The target was an AAC(3) family N-acetyltransferase from Campylobacter.

Target sequence: MLFESNHQKYSKNDLVAVLKNASICSGNSICVHSELFKLGKMLKTKDEFLNDIISALCSSVGADIHKPKSSLGTVIVPTFTYDFCKSGVYDKKNSRSEVGILGEYFRKLPNVYRSDDPIFNFAIFWQGCW

Starting minibinder sequence: DFAAYVRRLARLARASGRLRPVQLSSEDPDADPLLVIFVMRRPGDRGRPDRPPSLAEGLREAAAR

A model of the two together, with the target as the first chain:
Amino acid sequence: MLFESNHQKYSKNDLVAVLKNASICSGNSICVHSELFKLGKMLKTKDEFLNDIISALCSSVGADIHKPKSSLGTVIVPTFTYDFCKSGVYDKKNSRSEVGILGEYFRKLPNVYRSDDPIFNFAIFWQGCW
Amino acid sequence: DFAAYVRRLARLARASGRLRPVQLSSEDPDADPLLVIFVMRRPGDRGRPDRPPSLAEGLREAAAR
Repeated sequence: MLFESNHQKYSKNDLVAVLKNASICSGNSICVHSELFKLGKMLKTKDEFLNDIISALCSSVGADIHKPKSSLGTVIVPTFTYDFCKSGVYDKKNSRSEVGILGEYFRKLPNVYRSDDPIFNFAIFWQGCW
Repeated sequence: DFAAYVRRLARLARASGRLRPVQLSSEDPDADPLLVIFVMRRPGDRGRPDRPPSLAEGLREAAAR
């Protein structure tokens, strides 16, 4: 089980079903904005929870971050760095996302790239050129 | 404020015709959205109605099976 809200527990498979019912399918490109801690009570560790969210998103578009050659879709998560307005520093590896925990976790995964914009940057997994 | 931000983006996405917003939050259309996914429209996509199910609606449908 993934989280609980209003006395109902929800699984990763429930999230996958919701995404499918919203016509999110293999080959789609999606950009995901979230306030995940407000979904309800997490029923597993933070890392397990974030992994399950990412797995549901990736599987829904046919993406596998461990097998980029066979991936069909694209997942994009904002990792904005508003601190650049004060510091003048944006470092793709080290600058922390200021817009939620999903992007901060996602940007650190294998084959996930971070875009160049020093304020409005994104963590991106896309099918490679094969 | 997250909810105000994503509602503004959803309006811009619908106006552009290039992005389809999917709100996965609550059943109540006036409730603050918690998970919003923008799906890039493909060339030749005929545009589906922008009434995505709430997360709660989708989860209840899955549970009813």

All structures and effects described here were computed, and none was measured by experiment.

## R20K and V39S

For the R20K/V39S mutant, the predicted strength of binding shrank relative to the starting design, the current lead. Binder strand 1 kept its positive charge, while strand 2 traded a strand-favoring valine for a small polar serine. Neither design had a reliably modeled position on the target, so contacts could not explain the loss.

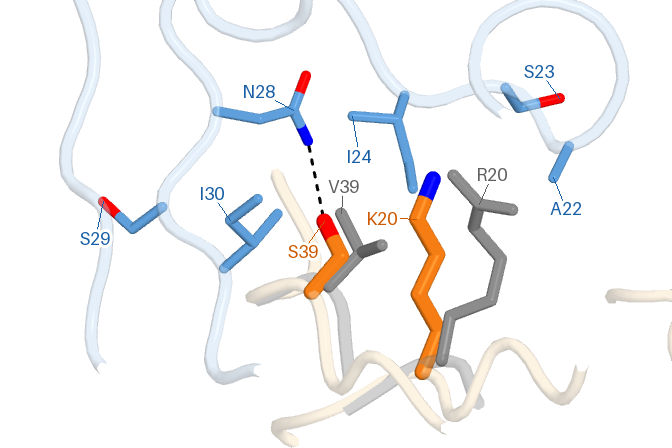
R20K and V39S near target Ala22 to Ile24 and Asn28 to Ile30, with old side chains gray, new ones orange and target residues blue. Here and below, any dashes link polar atoms that lie close in one sampled model; the description keeps to bonds found in a majority of the models.

## R48K

The R48K mutant's affinity probably stayed about level with the current lead's. This substitution conserved the charge of a binder loop, and the binding mode remained uncertain. It was not kept.

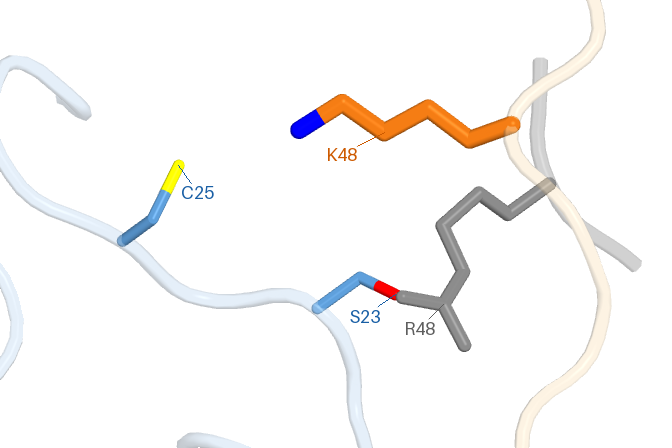
R48K near target Ser23 and Cys25, with the old binder overlaid on the new pose.

## L35T

Modeling suggested that, upon L35T, the binder lost affinity. Threonine suits strands but offers less nonpolar surface than leucine. That may have mattered in strand 2, although no dependable complex was available to show it.

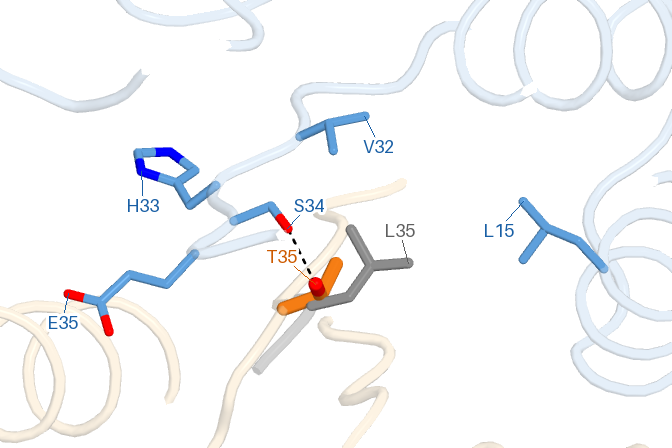
L35T near target Leu15 and Val32 to Glu35.

## F2D and I37V

For the F2D/I37V mutant, predicted binding weakened. An acid replaced an aromatic ring in binder helix 1, and a strand 2 side chain lost a methyl group. With the placement still unresolved, neither substitution could be singled out.

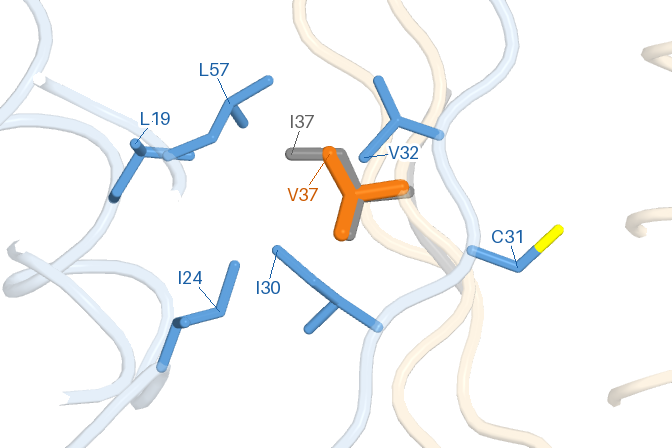
I37V near target Leu19, Ile24, Ile30 to Val32 and Leu57.

## L34F and V36I

The L34F/V36I mutant's affinity probably remained close to the current lead's. Enlarging these nonpolar residues in binder strand 2 did not settle the binding mode, and the pair was dropped.

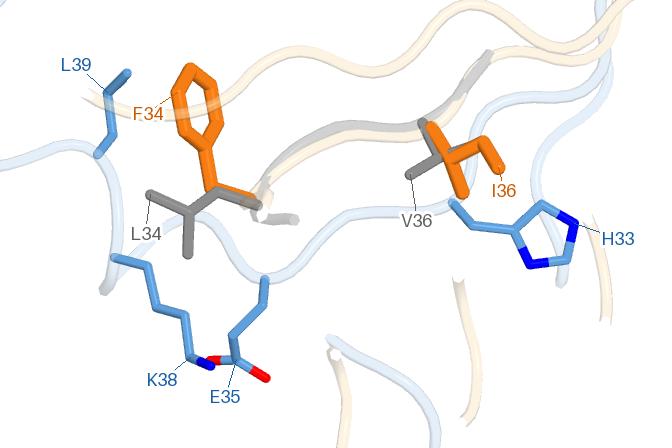
L34F and V36I near target His33, Glu35, Lys38 and Leu39.

## V6H and L35S

Modeling suggested that V6H with L35S cost the binder affinity. Polar side chains replaced nonpolar ones in helix 1 and strand 2, and the complex stayed ill defined. As with L35T, a polar residue at 35 accompanied a loss, though here His6 could have contributed.

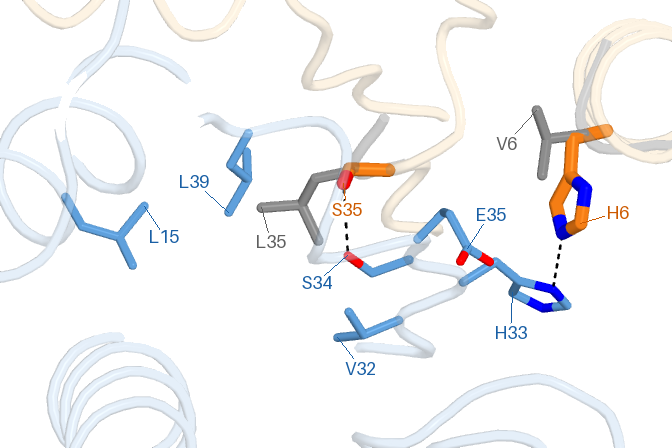
V6H and L35S near target Leu15, Val32 to Glu35 and Leu39.

## F38Y and L59A

For the F38Y/L59A mutant, the computed strength of binding fell. Binder strand 2 gained a hydroxyl group and helix 2 lost most of a leucine side chain. No trustworthy contacts emerged to explain the result, and the starting design remained the lead.

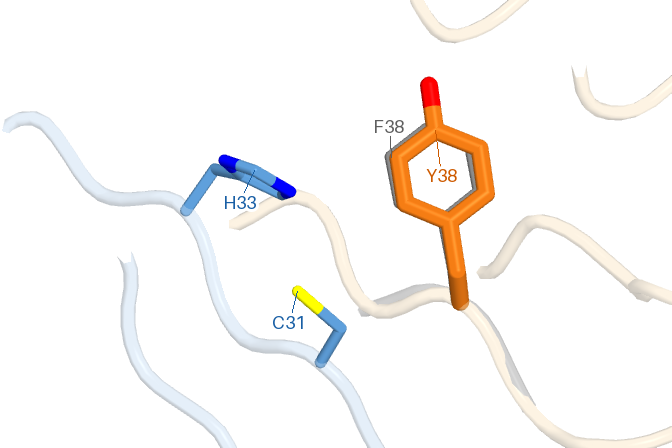
F38Y near target Cys31 and His33.

## L34G and I37V

The L34G/I37V mutant's affinity probably rose far above the current lead's, and it became the new lead. A well-defined complex appeared for the first time. In binder strand 2, Gly34 formed a backbone-to-backbone hydrogen bond with target Glu35, while Val37 nestled against target Ile24, Ile30 and Val32.

Removing the side chain at 34 may have eased strand pairing, and a compact, branched valine suits a nonpolar patch on a sheet. Neither substitution was tested alone, however, and I37V had earlier accompanied a loss alongside F2D.

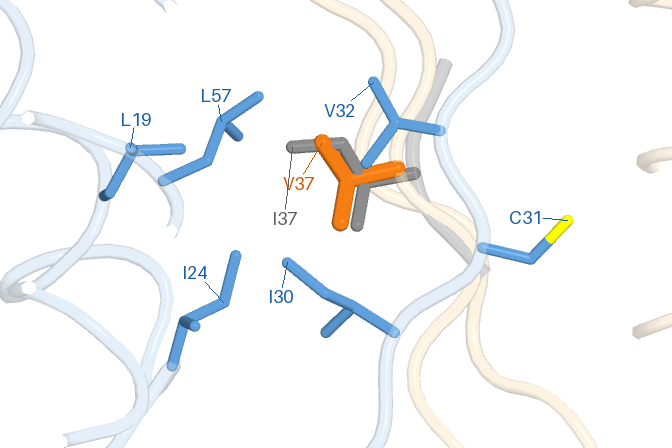
I37V near target Leu19, Ile24, Ile30 to Val32 and Leu57.

## Q23I and P53F

Modeling suggested that, upon Q23I and P53F, the binder gained affinity, so both were carried forward. Binder position 23, in strand 1, made no lasting target contact before or after. In a loop, Phe53 lay against target Val18, whereas Pro53 had held no stable contact. Binder Arg42 also moved its hydrogen bond from the backbone of target Gly27 to that of Ser26.

Covering a nonpolar helix residue with an aromatic ring was a plausible source of the gain, but Ile23 could also have helped by stabilizing its strand.

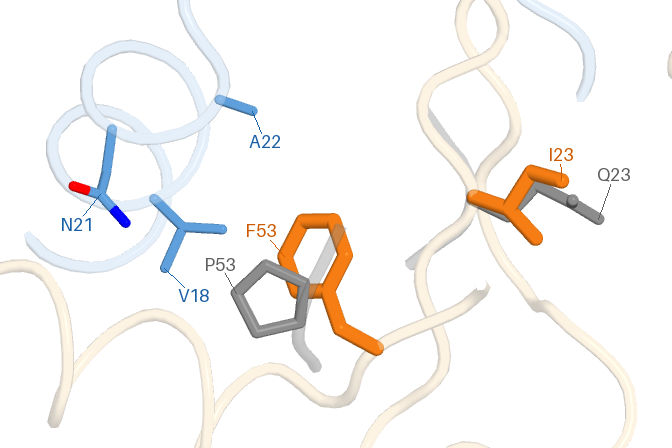
Q23I and P53F near target Val18, Asn21 and Ala22.

## E27A and L59M

For the E27A/L59M mutant, the predicted strength of binding persisted, and the lead was unchanged. In a binder loop, Ala27 gave up glutamate's hydrogen bond to target Tyr10, but still touched Asn6 and made a backbone hydrogen bond to Ser5. In helix 2, Met59 covered target Tyr10, Asp14 and Val18 as leucine had.

Binder Leu24 and Phe53 picked up contacts with target Leu39 and Ala22, respectively, while binder Leu55 left Val18. These gains and losses may have canceled.

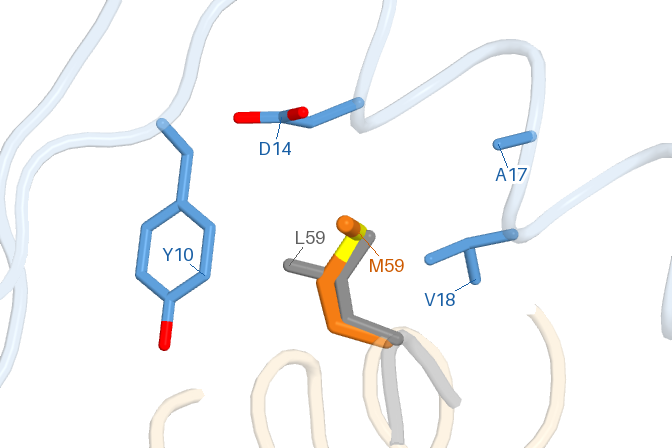
L59M near target Tyr10, Asp14, Ala17 and Val18.

## F2H and G34W

The F2H/G34W mutant's affinity probably sank below the current lead's. Binder Phe2 had rested on target His33, Ser34 and Glu35, but His2 reached only Glu35, and neighboring binder Tyr5 lost His33. Trp34 preserved the backbone bond to Glu35 and added contacts with target Leu36 and Leu39. That extra packing apparently did not offset the losses around helix 1, or the bulky ring carried its own cost.

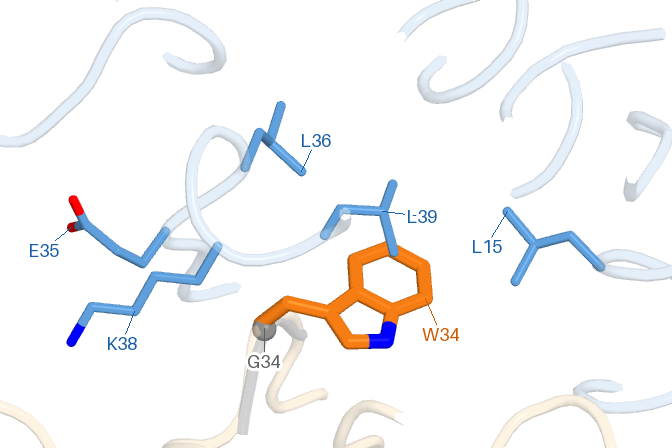
G34W near target Leu15, Glu35, Leu36, Lys38 and Leu39.

## V36D and L55Y

Modeling suggested that, upon V36D and L55Y, the binder lost much of its affinity, and the complex was no longer well defined. Binder Val36 had paired its backbone with target His33, and Leu55, in helix 2, had packed against target Phe3, Tyr10 and Val18. Aspartate is a poor strand former, and tyrosine may have been too large or polar for the leucine's site. Either could have undone the interface.

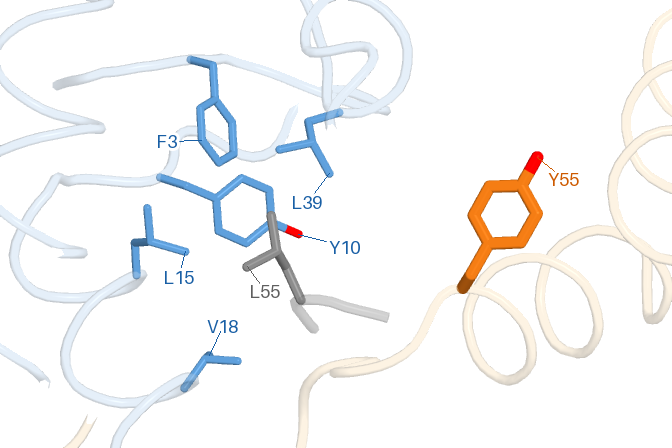
L55Y overlaid on the earlier design's pose, near target Phe3, Tyr10, Leu15, Val18 and Leu39.

## L24Q and R42K

For the L24Q/R42K mutant, predicted binding weakened sharply. Binder Leu24, in strand 1, had grazed target Leu15, Val18 and Leu39, whereas glutamine kept no regular contact. Lys42 lost arginine's hydrogen bond to the target Ser26 backbone and only brushed Asn28.

Binder Arg20 also lost its bonds to the backbone of target Ala22 and Ser23, and binder Val22 left Ala22. New packing by binder Tyr5, Leu9 and Ile23 did not make up for this. A polar residue at 24 may have displaced strand 1, though its effect was not separated from that of R42K.

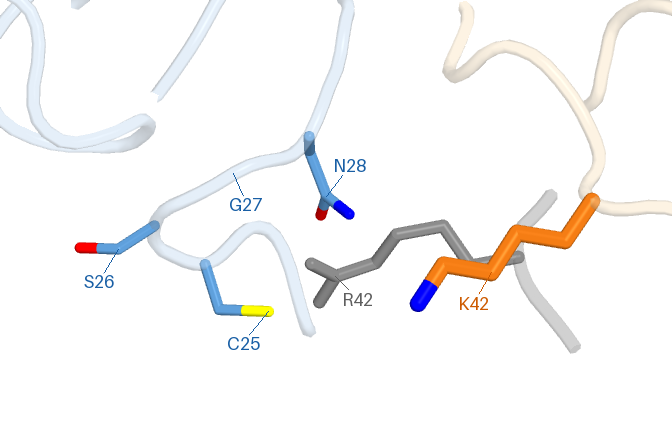
R42K near target Cys25, Ser26, Gly27 and Asn28.

## F2H and G34R

The F2H/G34R mutant's affinity probably fell far below the current lead's. Binder His2 again touched only target Glu35, and Tyr5 again lost His33. Arg34 kept the backbone bond to Glu35, hydrogen-bonded to the target Lys38 backbone and lay against Lys38 and Leu39. Meanwhile, binder Asp32 lost its packing on Lys38, and binder Glu27 its bond to target Tyr10.

Because this mutant shared F2H with the tryptophan mutant, arginine appeared the less suitable residue at 34, perhaps because it put a positive charge beside a lysine.

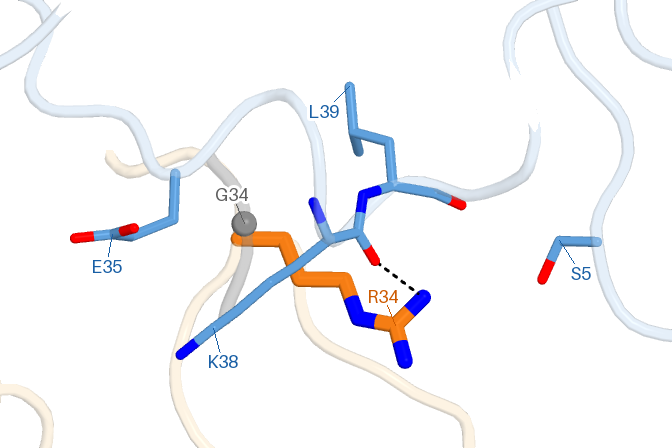
G34R near target Ser5, Glu35, Lys38 and Leu39.

## R42F and E61R

Modeling suggested that R42F with E61R lowered the binder's affinity. Phe42, whose ring cannot donate a hydrogen bond, lost the link to the target Ser26 backbone and merely skimmed Asn28. Binder Arg48 also left target Ala22. In helix 2, position 61 only grazed target Asn21 with either charge. Both replacements of Arg42 thus accompanied losses, although neither was made alone.

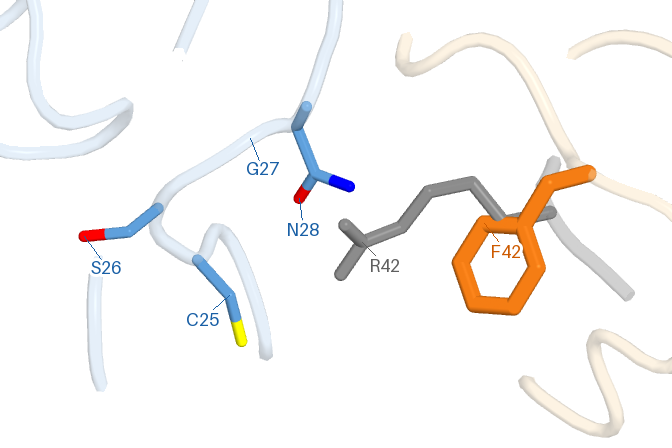
R42F near target Cys25, Ser26, Gly27 and Asn28.

## V6A and V39I

For the V6A/V39I mutant, the computed strength of binding declined. Binder Ala6 lost valine's light touch on target His33, while Ile39 met the same target residues as valine: Ile24, Asn28 and Ile30. Binder Val22 lost target Ile24, although binder Leu24 and Glu27 gained packing on Val18 and Tyr10, respectively. The added methyl group may have crowded Val22, or alanine may have loosened the packing of helix 1.

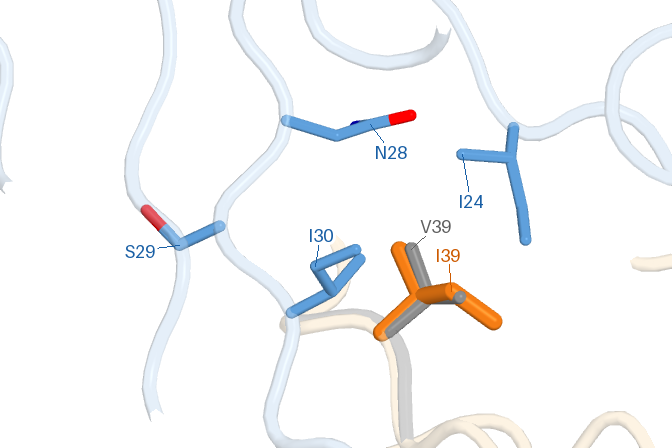
V39I near target Ile24, Asn28, Ser29 and Ile30.

## F2R

The F2R mutant's affinity probably dropped below the current lead's. Binder Arg2 formed a salt bridge with target Glu35 but gave up His33 and Ser34. Binder Tyr5 lost His33 as well, and binder Asp32 came close to the like-charged Glu35. This lone substitution suggested that phenylalanine's broad packing was worth more than a new charge pair, in keeping with both F2H mutants.

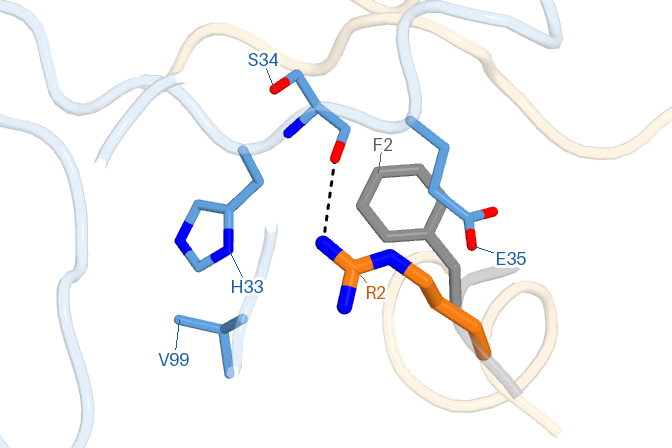
F2R near target His33, Ser34, Glu35 and Val99.

## L9F

Modeling suggested that, upon L9F, the binder lost affinity. Leu9, in helix 1, had made marginal contact with target His33, and phenylalanine made none that lasted. So small a difference hardly explained the loss, and the ring may instead have fitted poorly within the binder.

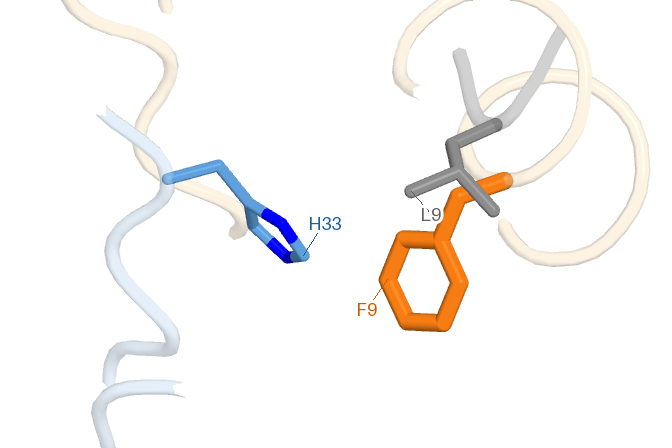
L9F near target His33.

## S25T

For the S25T mutant, the predicted strength of binding grew, and it became the lead. This binder loop position only brushed target Leu39 as either serine or threonine, so the contacts did not account for the gain. The branched side chain may have steadied the loop.

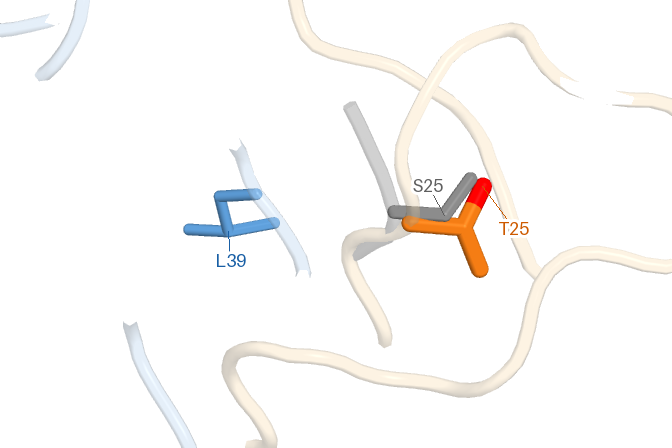
S25T near target Leu39.

## What the predictions favored

The best design carried Q23I, S25T, L34G, I37V and P53F. It had a well-defined modeled interface and was predicted to bind far better than the starting design.

Final sequence: DFAAYVRRLARLARASGRLRPVILTSEDPDADPGLVVFVMRRPGDRGRPDRPFSLAEGLREAAAR

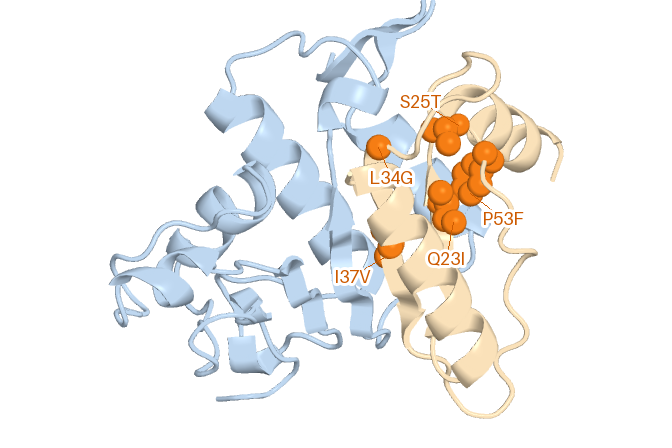
The whole final complex, with the target pale blue, the binder pale orange and side chains that differ from the start as orange spheres.

The predictions favored a binder that paired a strand with the target's sheet. Binder Gly34, Val36, Phe38 and Met40 made backbone bonds to target Glu35, His33, Cys31 and Ser29, respectively. Compact nonpolar side chains, binder Val22, Val37 and Val39, gathered around target Ile24, with the latter two also covering Ile30.

Larger nonpolar groups suited the flanks. Binder Phe2 and Tyr5 packed around target His33, while Phe53, Leu55 and Leu59 covered target Val18, with the leucines also reaching Tyr10. Methionine appeared tolerable at 59. Among polar residues, binder Arg20 and Arg48 bonded to the target backbone from Asn21 to Ser23, Glu27 bonded to Ser5 and Tyr10, and Asp32 formed a salt bridge with Lys38. Arg42 seemed worth keeping, although its Ser26 bond was not among the final contacts.

Single substitutions argued against arginine at binder position 2, phenylalanine at 9 and, in the starting design, threonine at 35. With less certainty, paired substitutions argued against bulk or positive charge at 34, aspartate at 36, tyrosine at 55 and a polar residue at 24.